# Editing a nanobody against a YafQ family toxin

The target is a Pseudomonas YafQ family toxin from a type II toxin-antitoxin system: MAKKPPKQAQNESPDPKRAALPRRVDYTAEFGKSWERHNRAGRSDMKAMREVMTMIWMGQPLPPSYRDHELRGEWEGTRECHVGGDFLLIYQATEREVVFVDLGTHSELFR

The starting binder is a 122-residue nanobody: QVQLQESGGGLVQAGGSLRLSCAASGTDYDILYMGWYRQAPGKERELVASITLLGNTYYADSVKGRFTISRDNAKNTVYLQMNSLKPEDTAVYYCAVVIRLSPGIFSGDGYWGQGTQVTVSS

Modelled complex:
């Protein structure tokens, strides 16, 4: 089952009272579906996933063990990190915004 | 109604120490992230040190070895011990926390303190 990068959710305009950090945060519809699937299944460490997402949002650099890196090709413009085992987070980050794009196993995301 | 109470800022001579505190109240949910940011005049706010619920810590290169972040989860309080202070550390320091939303998929709400001035004289 091949998965294409999902389209981004519609983003709100930046709140004029927000500081430059943390960046604006949003997520795609596909991210939401994948989160619910993994959360209901109960086999994935959703607490660790939330931890990594929080670090990314607030600008805390990820430890090297998360193997954070850019993706290429069809996923150009996104980054991937390893939350644990074969449990991955795909996201976009700029100086102004973080968008959580999808999560799951390698086969779910790239088949 | 989440509230943050910051304390510990002030004026100190170079080489001195200060301890910042930030206590979060008004929530029963986990505090996923607690961090200290600073902003000097004419500069953007930068992350100084942070600590997550699971204990992952970060320090900006400019403060490593001099600053120590810690949290007391029973009190929902984060501390920043600032030793060997330099004039370059002069800034408004902001506490920031992320609190888990009740049963949302991943969402946390971010909250900022009003900031406390740290001034390091030479």
């Amino acid at each position: 089952m091949a998965k294409k990068p999902p389209k981004q959710a519609q983003n709100e305009s930046p709140d004029p009272k927000r500081a430059a950090l943390p960046r604006r945060v949003d997520y795609t519809a596909e991210f939401g579906k994948s989160w619910e699937r993994h959360n209901r299944a109960g086999r994935s460490d959703m607490k660790a996933m939330r931890e990594v997402m929080t670090m990314i949002w607030m600008g805390q650099p990820l430890p090297p063990s998360y193997r954070d890196h850019e993706l290429r090709g069809e996923w150009e413009g996104t980054r991937e990190c390893h939350v644990g085992g074969d449990f991955l987070l795909i996201y976009q980050a700029t100086e102004r915004e973080v968008v959580f794009v999808d999560l799951g196993t390698h086969s779910e995301l790239f088949r | 109604q989440v509230q943050l109470q910051e304390s510990g800022g002030g004026l100190v001579q170079a080489g001195g120490s200060l301890r910042l505190s930030c206590a979060a109240s008004g929530t029963d949910y986990d505090i996923l992230y607690m961090g200290w940011y600073r902003q000097a005049p004419g500069k953007e706010r930068e992350l100084v040190a942070s600590i997550t619920l699971l204990g992952n810590t970060y320090y900006a290169d400019s403060v490593k070895g001099r600053f120590t972040i810690s949290r007391d989860n029973a009190k929902n309080t984060v501390y920043l011990q600032m030793n060997s202070l330099k004039p370059e550390d002069t800034a408004v320091y902001y506490c920031a926390v992320v609190i888990r939303l009740s049963p949302g998929i991943f969402s946390g709400d971010g909250y900022w303190g009003q900031g406390t001035q740290v001034t390091v004289s030479s």

The site centers on the target helix running from R50 to M58. The binder's CDR2 hydrogen bonds to target E51 and Q60, CDR1 rests on the helix, and CDR3 reaches target Y27 and W35. Numbering is sequential along each chain, with no antibody scheme applied. All structures and outcomes here come from a prediction model, and real binding may differ.

## Around the target helix

The first variant is I51->T/Y58->A/V98->I. Binder I51 grazes target Q60, Y58 rests on target Q60 and P61, and V98 on target T54, W57 and M58. Our calculations indicate that the trio disfavors complex formation. A58 loses target P61 and I98 loses target T54. Reduced packing may be responsible, but no single edit can be blamed.

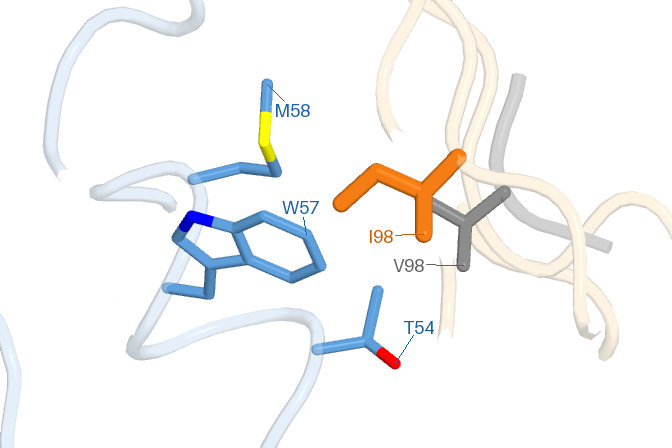
V98->I near target T54, W57 and M58, with the old side chain gray, the new one orange and target residues blue. Here and below, any dashes link polar atoms that lie close in one sampled model; the text goes by what most predictions agree on, which may be fewer bonds.

G108->S alters a CDR3 glycine that only brushes target W57. The model suggests that affinity stays where it was. The serine packs on W57 and hydrogen bonds to target Y27, perhaps gaining no more than it costs to shed water. The starting design stays.

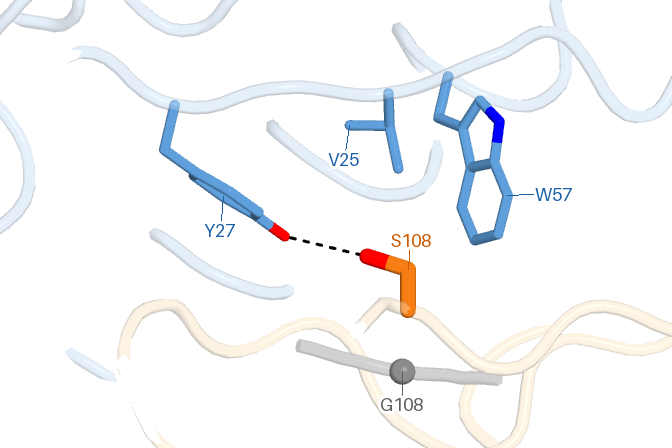
G108->S near target V25, Y27 and W57.

Y33->F removes the hydroxyl from a CDR1 ring lying on target T54, M58 and Q60. Applied to this binder, it yields equivalent predicted binding and is not kept. Phenylalanine retains T54 and M58, so the hydroxyl and the Q60 contact seem dispensable.

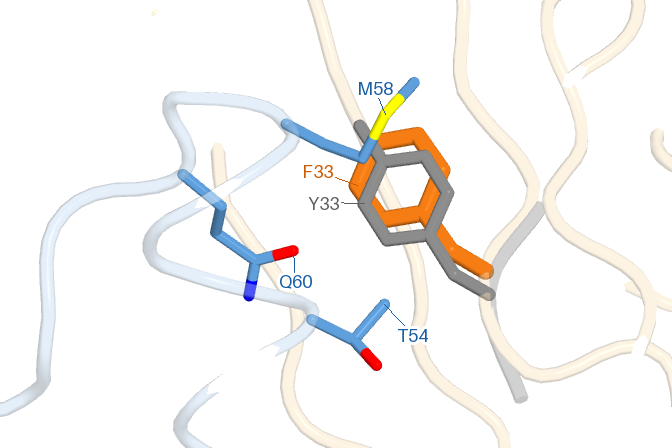
Y33->F near target T54, M58 and Q60.

As for D109->Y, which replaces a CDR3 aspartate at the fringe of target W57, the binder is expected to bind worse. The tyrosine finds no lasting partner, and the contacts do not explain the drop.

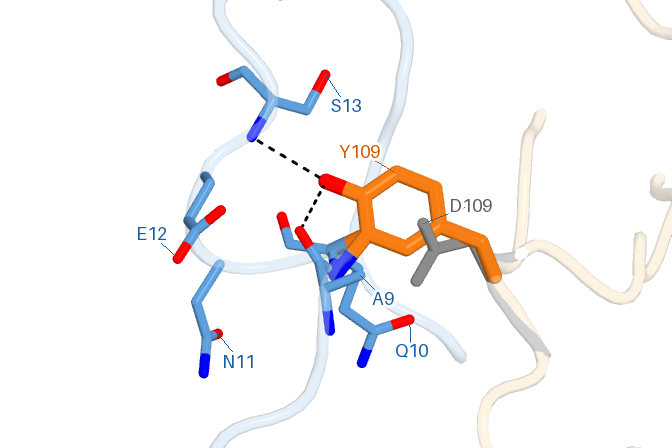
D109->Y, with the old binder laid onto the new pose, near target A9 through S13.

L32->I reshapes a CDR1 side chain resting on target R50. The sequence containing it is predicted to bind with unchanged tightness. Isoleucine holds R50 and adds target T54, suggesting that either shape fits. The starting design remains the best so far.

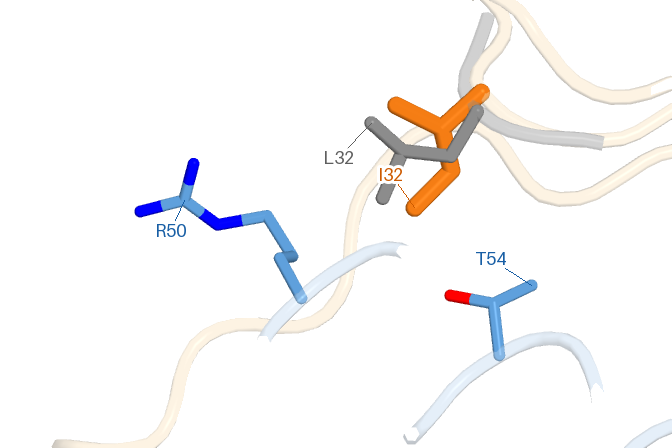
L32->I near target R50 and T54.

## CDR3 and the neighboring loops

Y58->N/P103->D/F106->L spans two loops. Y58 in CDR2 lies on target Q60 and P61; in CDR3, P103 has no stable contact and F106 sits against target W35 and M53. The predicted result is a tighter binder, which becomes the best design so far.

The pose shifts. N58 keeps both partners, D103 skims target R50, and L106 packs on target R50, M53 and W57 while its backbone hydrogen bonds to target Y27. Binder G104 gains a backbone bond to target R50, though some CDR1 and framework contacts go. CDR3 may be better seated, but the three edits share the credit.

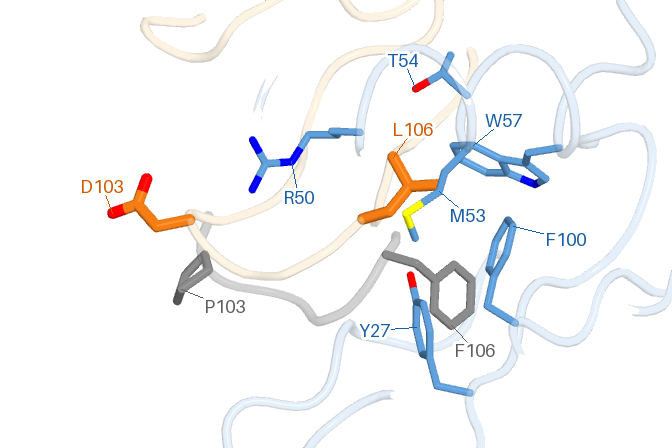
F106->L and P103->D, with the old binder laid onto the new pose, near target Y27, R50, M53 and W57.

G108->R puts a long, charged side chain where the binder lightly touches target L21 and W57. Our calculations indicate that it disfavors the complex. The arginine packs on target V25 and Y27 and forms a salt bridge with target D26, but the pose moves, and binder I105 loses target F31 and its backbone bond to target R50. The rearrangement may cost more than the salt bridge returns.

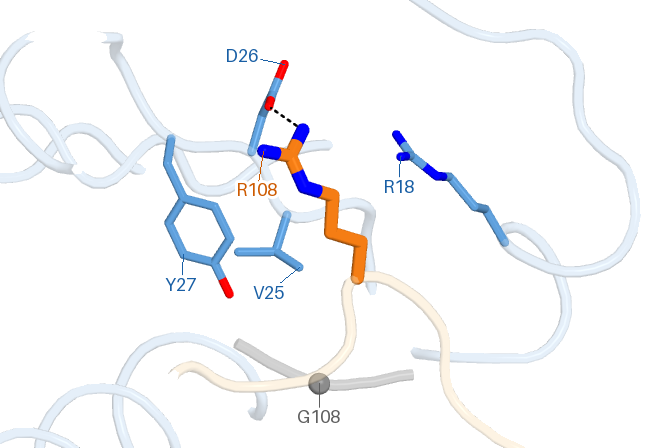
G108->R, with the old binder laid onto the new pose, near target R18, V25, D26 and Y27.

L32->I/L53->I/D103->G changes three light contacts: binder L32 with target R50, T54 and W57, L53 with target E51, and D103 with target R50. The model suggests lower affinity than before. I32 packs on T54 and W57 and I53 remains marginal, while G103 loses touch and the backbone bonds from binder G104 and L106 disappear. Glycine may loosen CDR3, although this variant cannot isolate that effect.

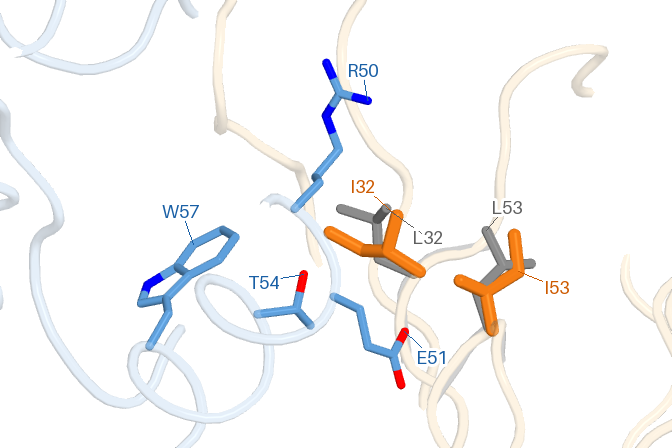
L32->I and L53->I near target R50, E51, T54 and W57.

L54->N replaces a CDR2 leucine that packs on target K47 and E51 and bonds to E51 through its backbone. It yields a looser binder in the prediction. Asparagine keeps the E51 contacts but loses K47. Charged side chains have nonpolar stems, which leucine probably covers better.

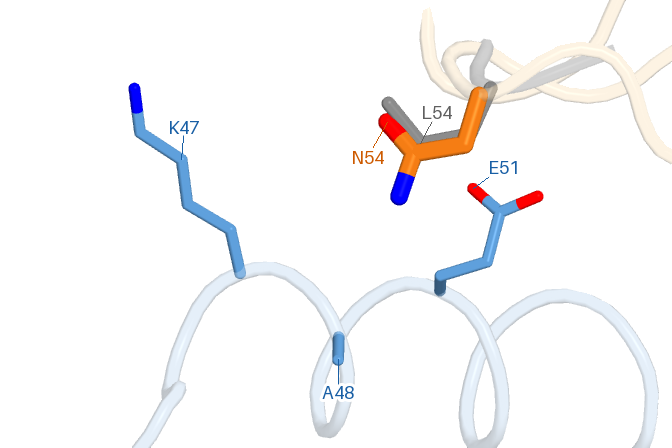
L54->N near target K47, A48 and E51.

As for G104->D, at a CDR3 glycine whose backbone bonds to target R50, the binder ends up binding better in the model, and the edit is carried forward. The aspartate only grazes R50. Elsewhere, binder L4 and Y111 gain target P16, and binder Q5 hydrogen bonds to target S13. Local contacts do not explain the gain; a restricted loop or general attraction to R50 might contribute.

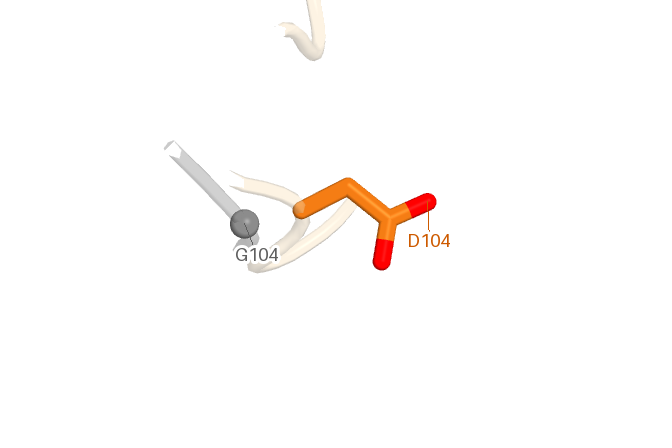
G104->D, with no target residue close enough to be drawn.

G108->R now goes into the design carrying D104, where the glycine still just reaches target L21 and W57. This sequence is predicted to bind more tightly and becomes the best design so far. The arginine packs on target L21, V25 and W57, and only the bond from binder Q5 is lost elsewhere. The two arginine variants differ solely at position 104, so D104 plausibly sets up a loop that lets the long side chain lie along this nonpolar patch.

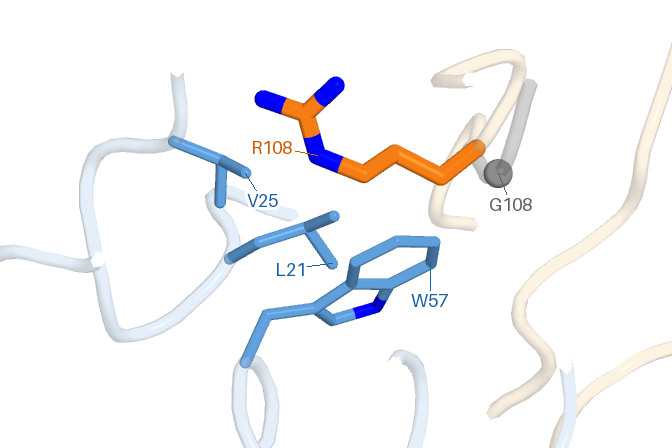
G108->R near target L21, V25 and W57.

## The target's aromatic patch and E51

L106->F restores the original ring at a binder position now packed against target V25, D26, Y27 and F100. The predicted result is a far looser binder. Phenylalanine reaches target W57 but gives up D26 and F100, and binder L4 and Y111 leave target P16. The ring appears to fit this space poorly.

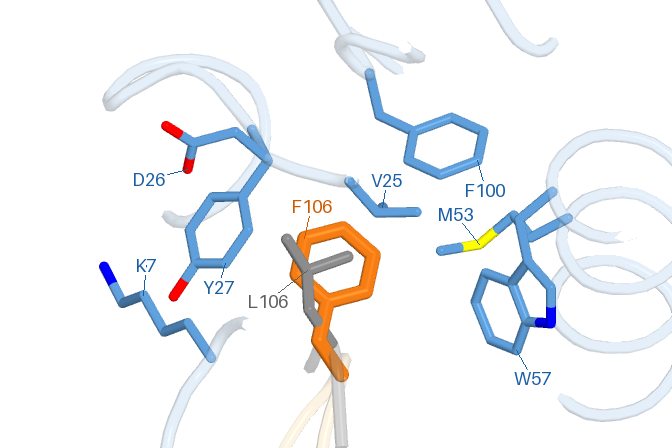
L106->F near target V25, D26, Y27, W57 and F100.

I105->V shortens a binder side chain that packs on target Y27 and W35, at a position whose backbone bonds to target R50. Our calculations indicate that this disfavors binding. Valine retains all these partners and adds target F31, so the contacts give no clear reason; it may fill the space less fully.

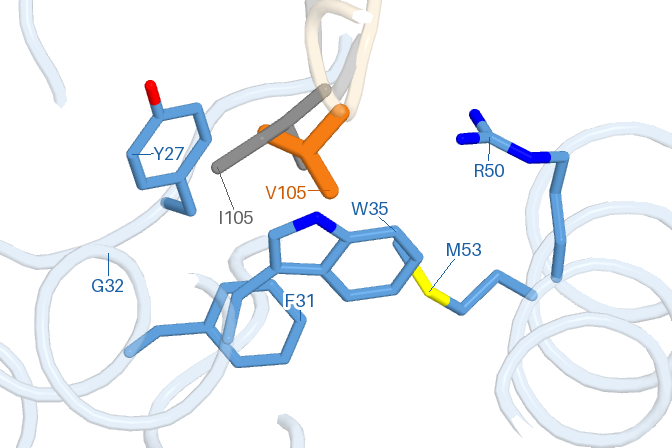
I105->V near target Y27, F31, W35 and R50.

I105->T brings a hydroxyl to the same spot against target Y27 and W35. The model suggests much lower affinity. Threonine hydrogen bonds to W35 and packs on W35 and R50, but Y27 and the backbone bond are lost, along with packing elsewhere. Since similarly sized valine costs less, polarity probably adds to the penalty.

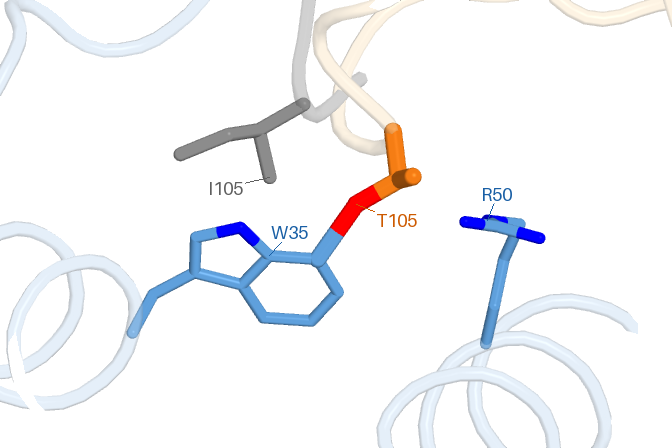
I105->T, with the old binder laid onto the new pose, near target W35 and R50.

T52->S removes a methyl from a CDR2 threonine that both hydrogen bonds to and packs on target E51. It yields a much looser predicted binder. Serine keeps the bond but loses the packing, and binder S50 loses its bond to target Q60. The methyl may brace CDR2 against the helix.

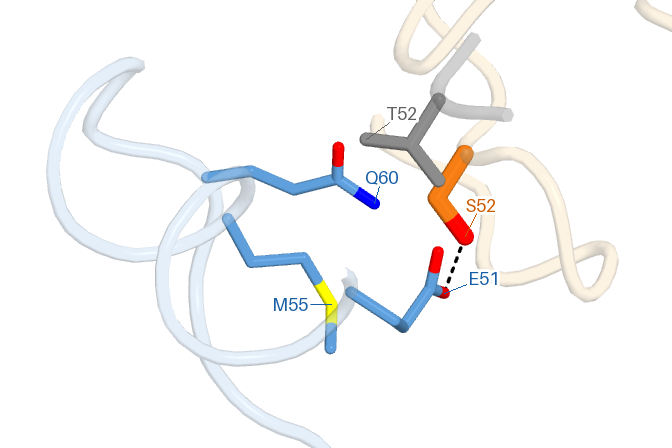
T52->S near target E51, M55 and Q60.

As for L106->W, replacing the leucine against target V25, D26, Y27 and F100, the binder is expected to bind far worse. Tryptophan retains only Y27 and picks up target P5, while the contacts with target P16 again vanish. Like phenylalanine, it seems too bulky.

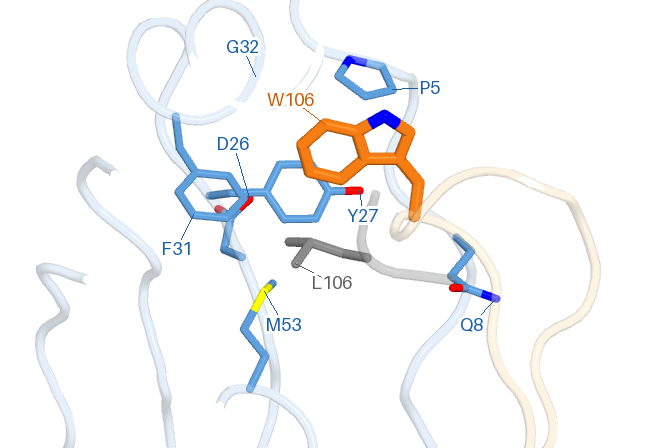
L106->W near target P5, D26 and Y27.

I105->F enlarges the binder residue lying on target Y27 and W35. This sequence is predicted to bind more loosely. The ring adds target F31 and G32, but binder L106 loses target D26, and the packing on target P16 goes. Extra bulk may displace the rest of the interface.

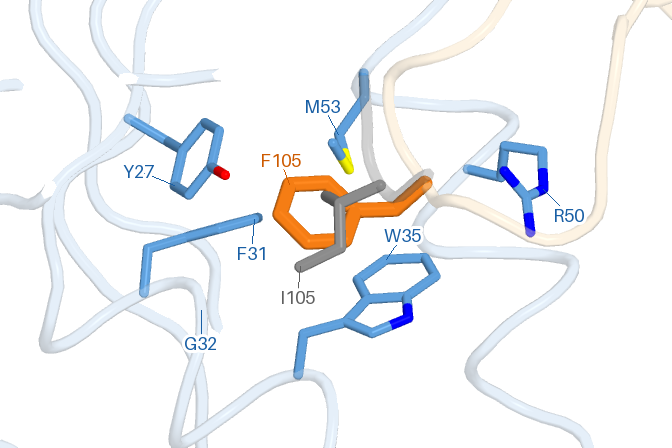
I105->F near target Y27, F31, G32 and W35.

S50->L/T52->H/L54->N rewrites CDR2, where S50 bonds to target Q60, T52 grips target E51, and L54 covers target K47, A48 and E51. The predicted result is much weaker binding. The pose shifts: L50 packs on target M58, H52 hardly reaches E51, and N54 has no stable partner. Losing these anchors together is the likely cause, though each edit's share is unknown.

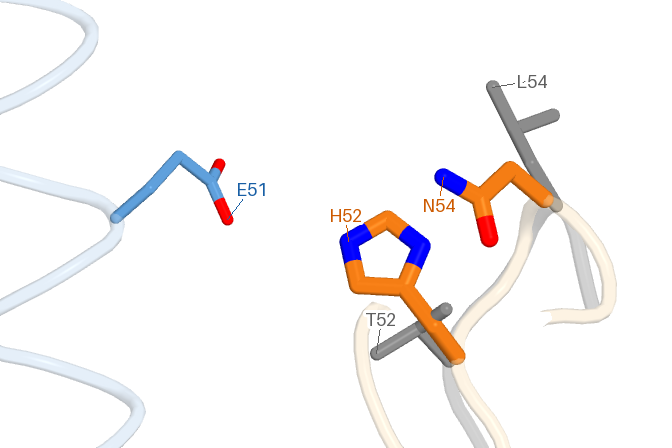
L54->N and T52->H, with the old binder laid onto the new pose, near target E51.

## The whole interface

The best design overall carries Y58->N/P103->D/G104->D/F106->L/G108->R: QVQLQESGGGLVQAGGSLRLSCAASGTDYDILYMGWYRQAPGKERELVASITLLGNTNYADSVKGRFTISRDNAKNTVYLQMNSLKPEDTAVYYCAVVIRLSDDILSRDGYWGQGTQVTVSS

It is predicted to bind far better than the starting design, and the model is confident in its interface.

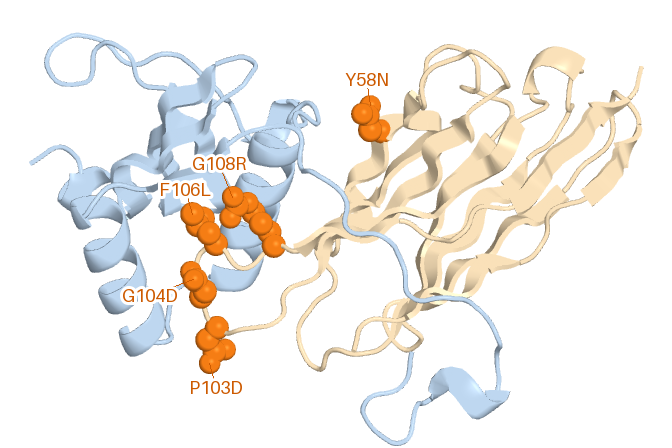
The final complex, target pale blue and binder pale orange, with side chains that differ from the start as orange spheres.

The predictions favor two anchors. In CDR2, they favor binder T52, with both hydroxyl and methyl against target E51, and nonpolar L54 over target K47 and A48, alongside the bonds from binder S50 and N56 to target Q60. In CDR3, they favor medium aliphatic side chains: I105 against target Y27 and W35, and L106 against target V25, D26, Y27 and F100. Binder D104 helps, and R108 is favored along target L21, V25 and W57 only with D104 present. The conservative edits at binder 32 and 33 appear neutral in the starting design.

The predictions argue against aromatic rings at binder 105 or 106, smaller or polar residues at 105, serine at 52 and asparagine at 54. A new hydrogen bond or salt bridge is no guarantee of better predicted binding, especially when the surrounding packing is disturbed.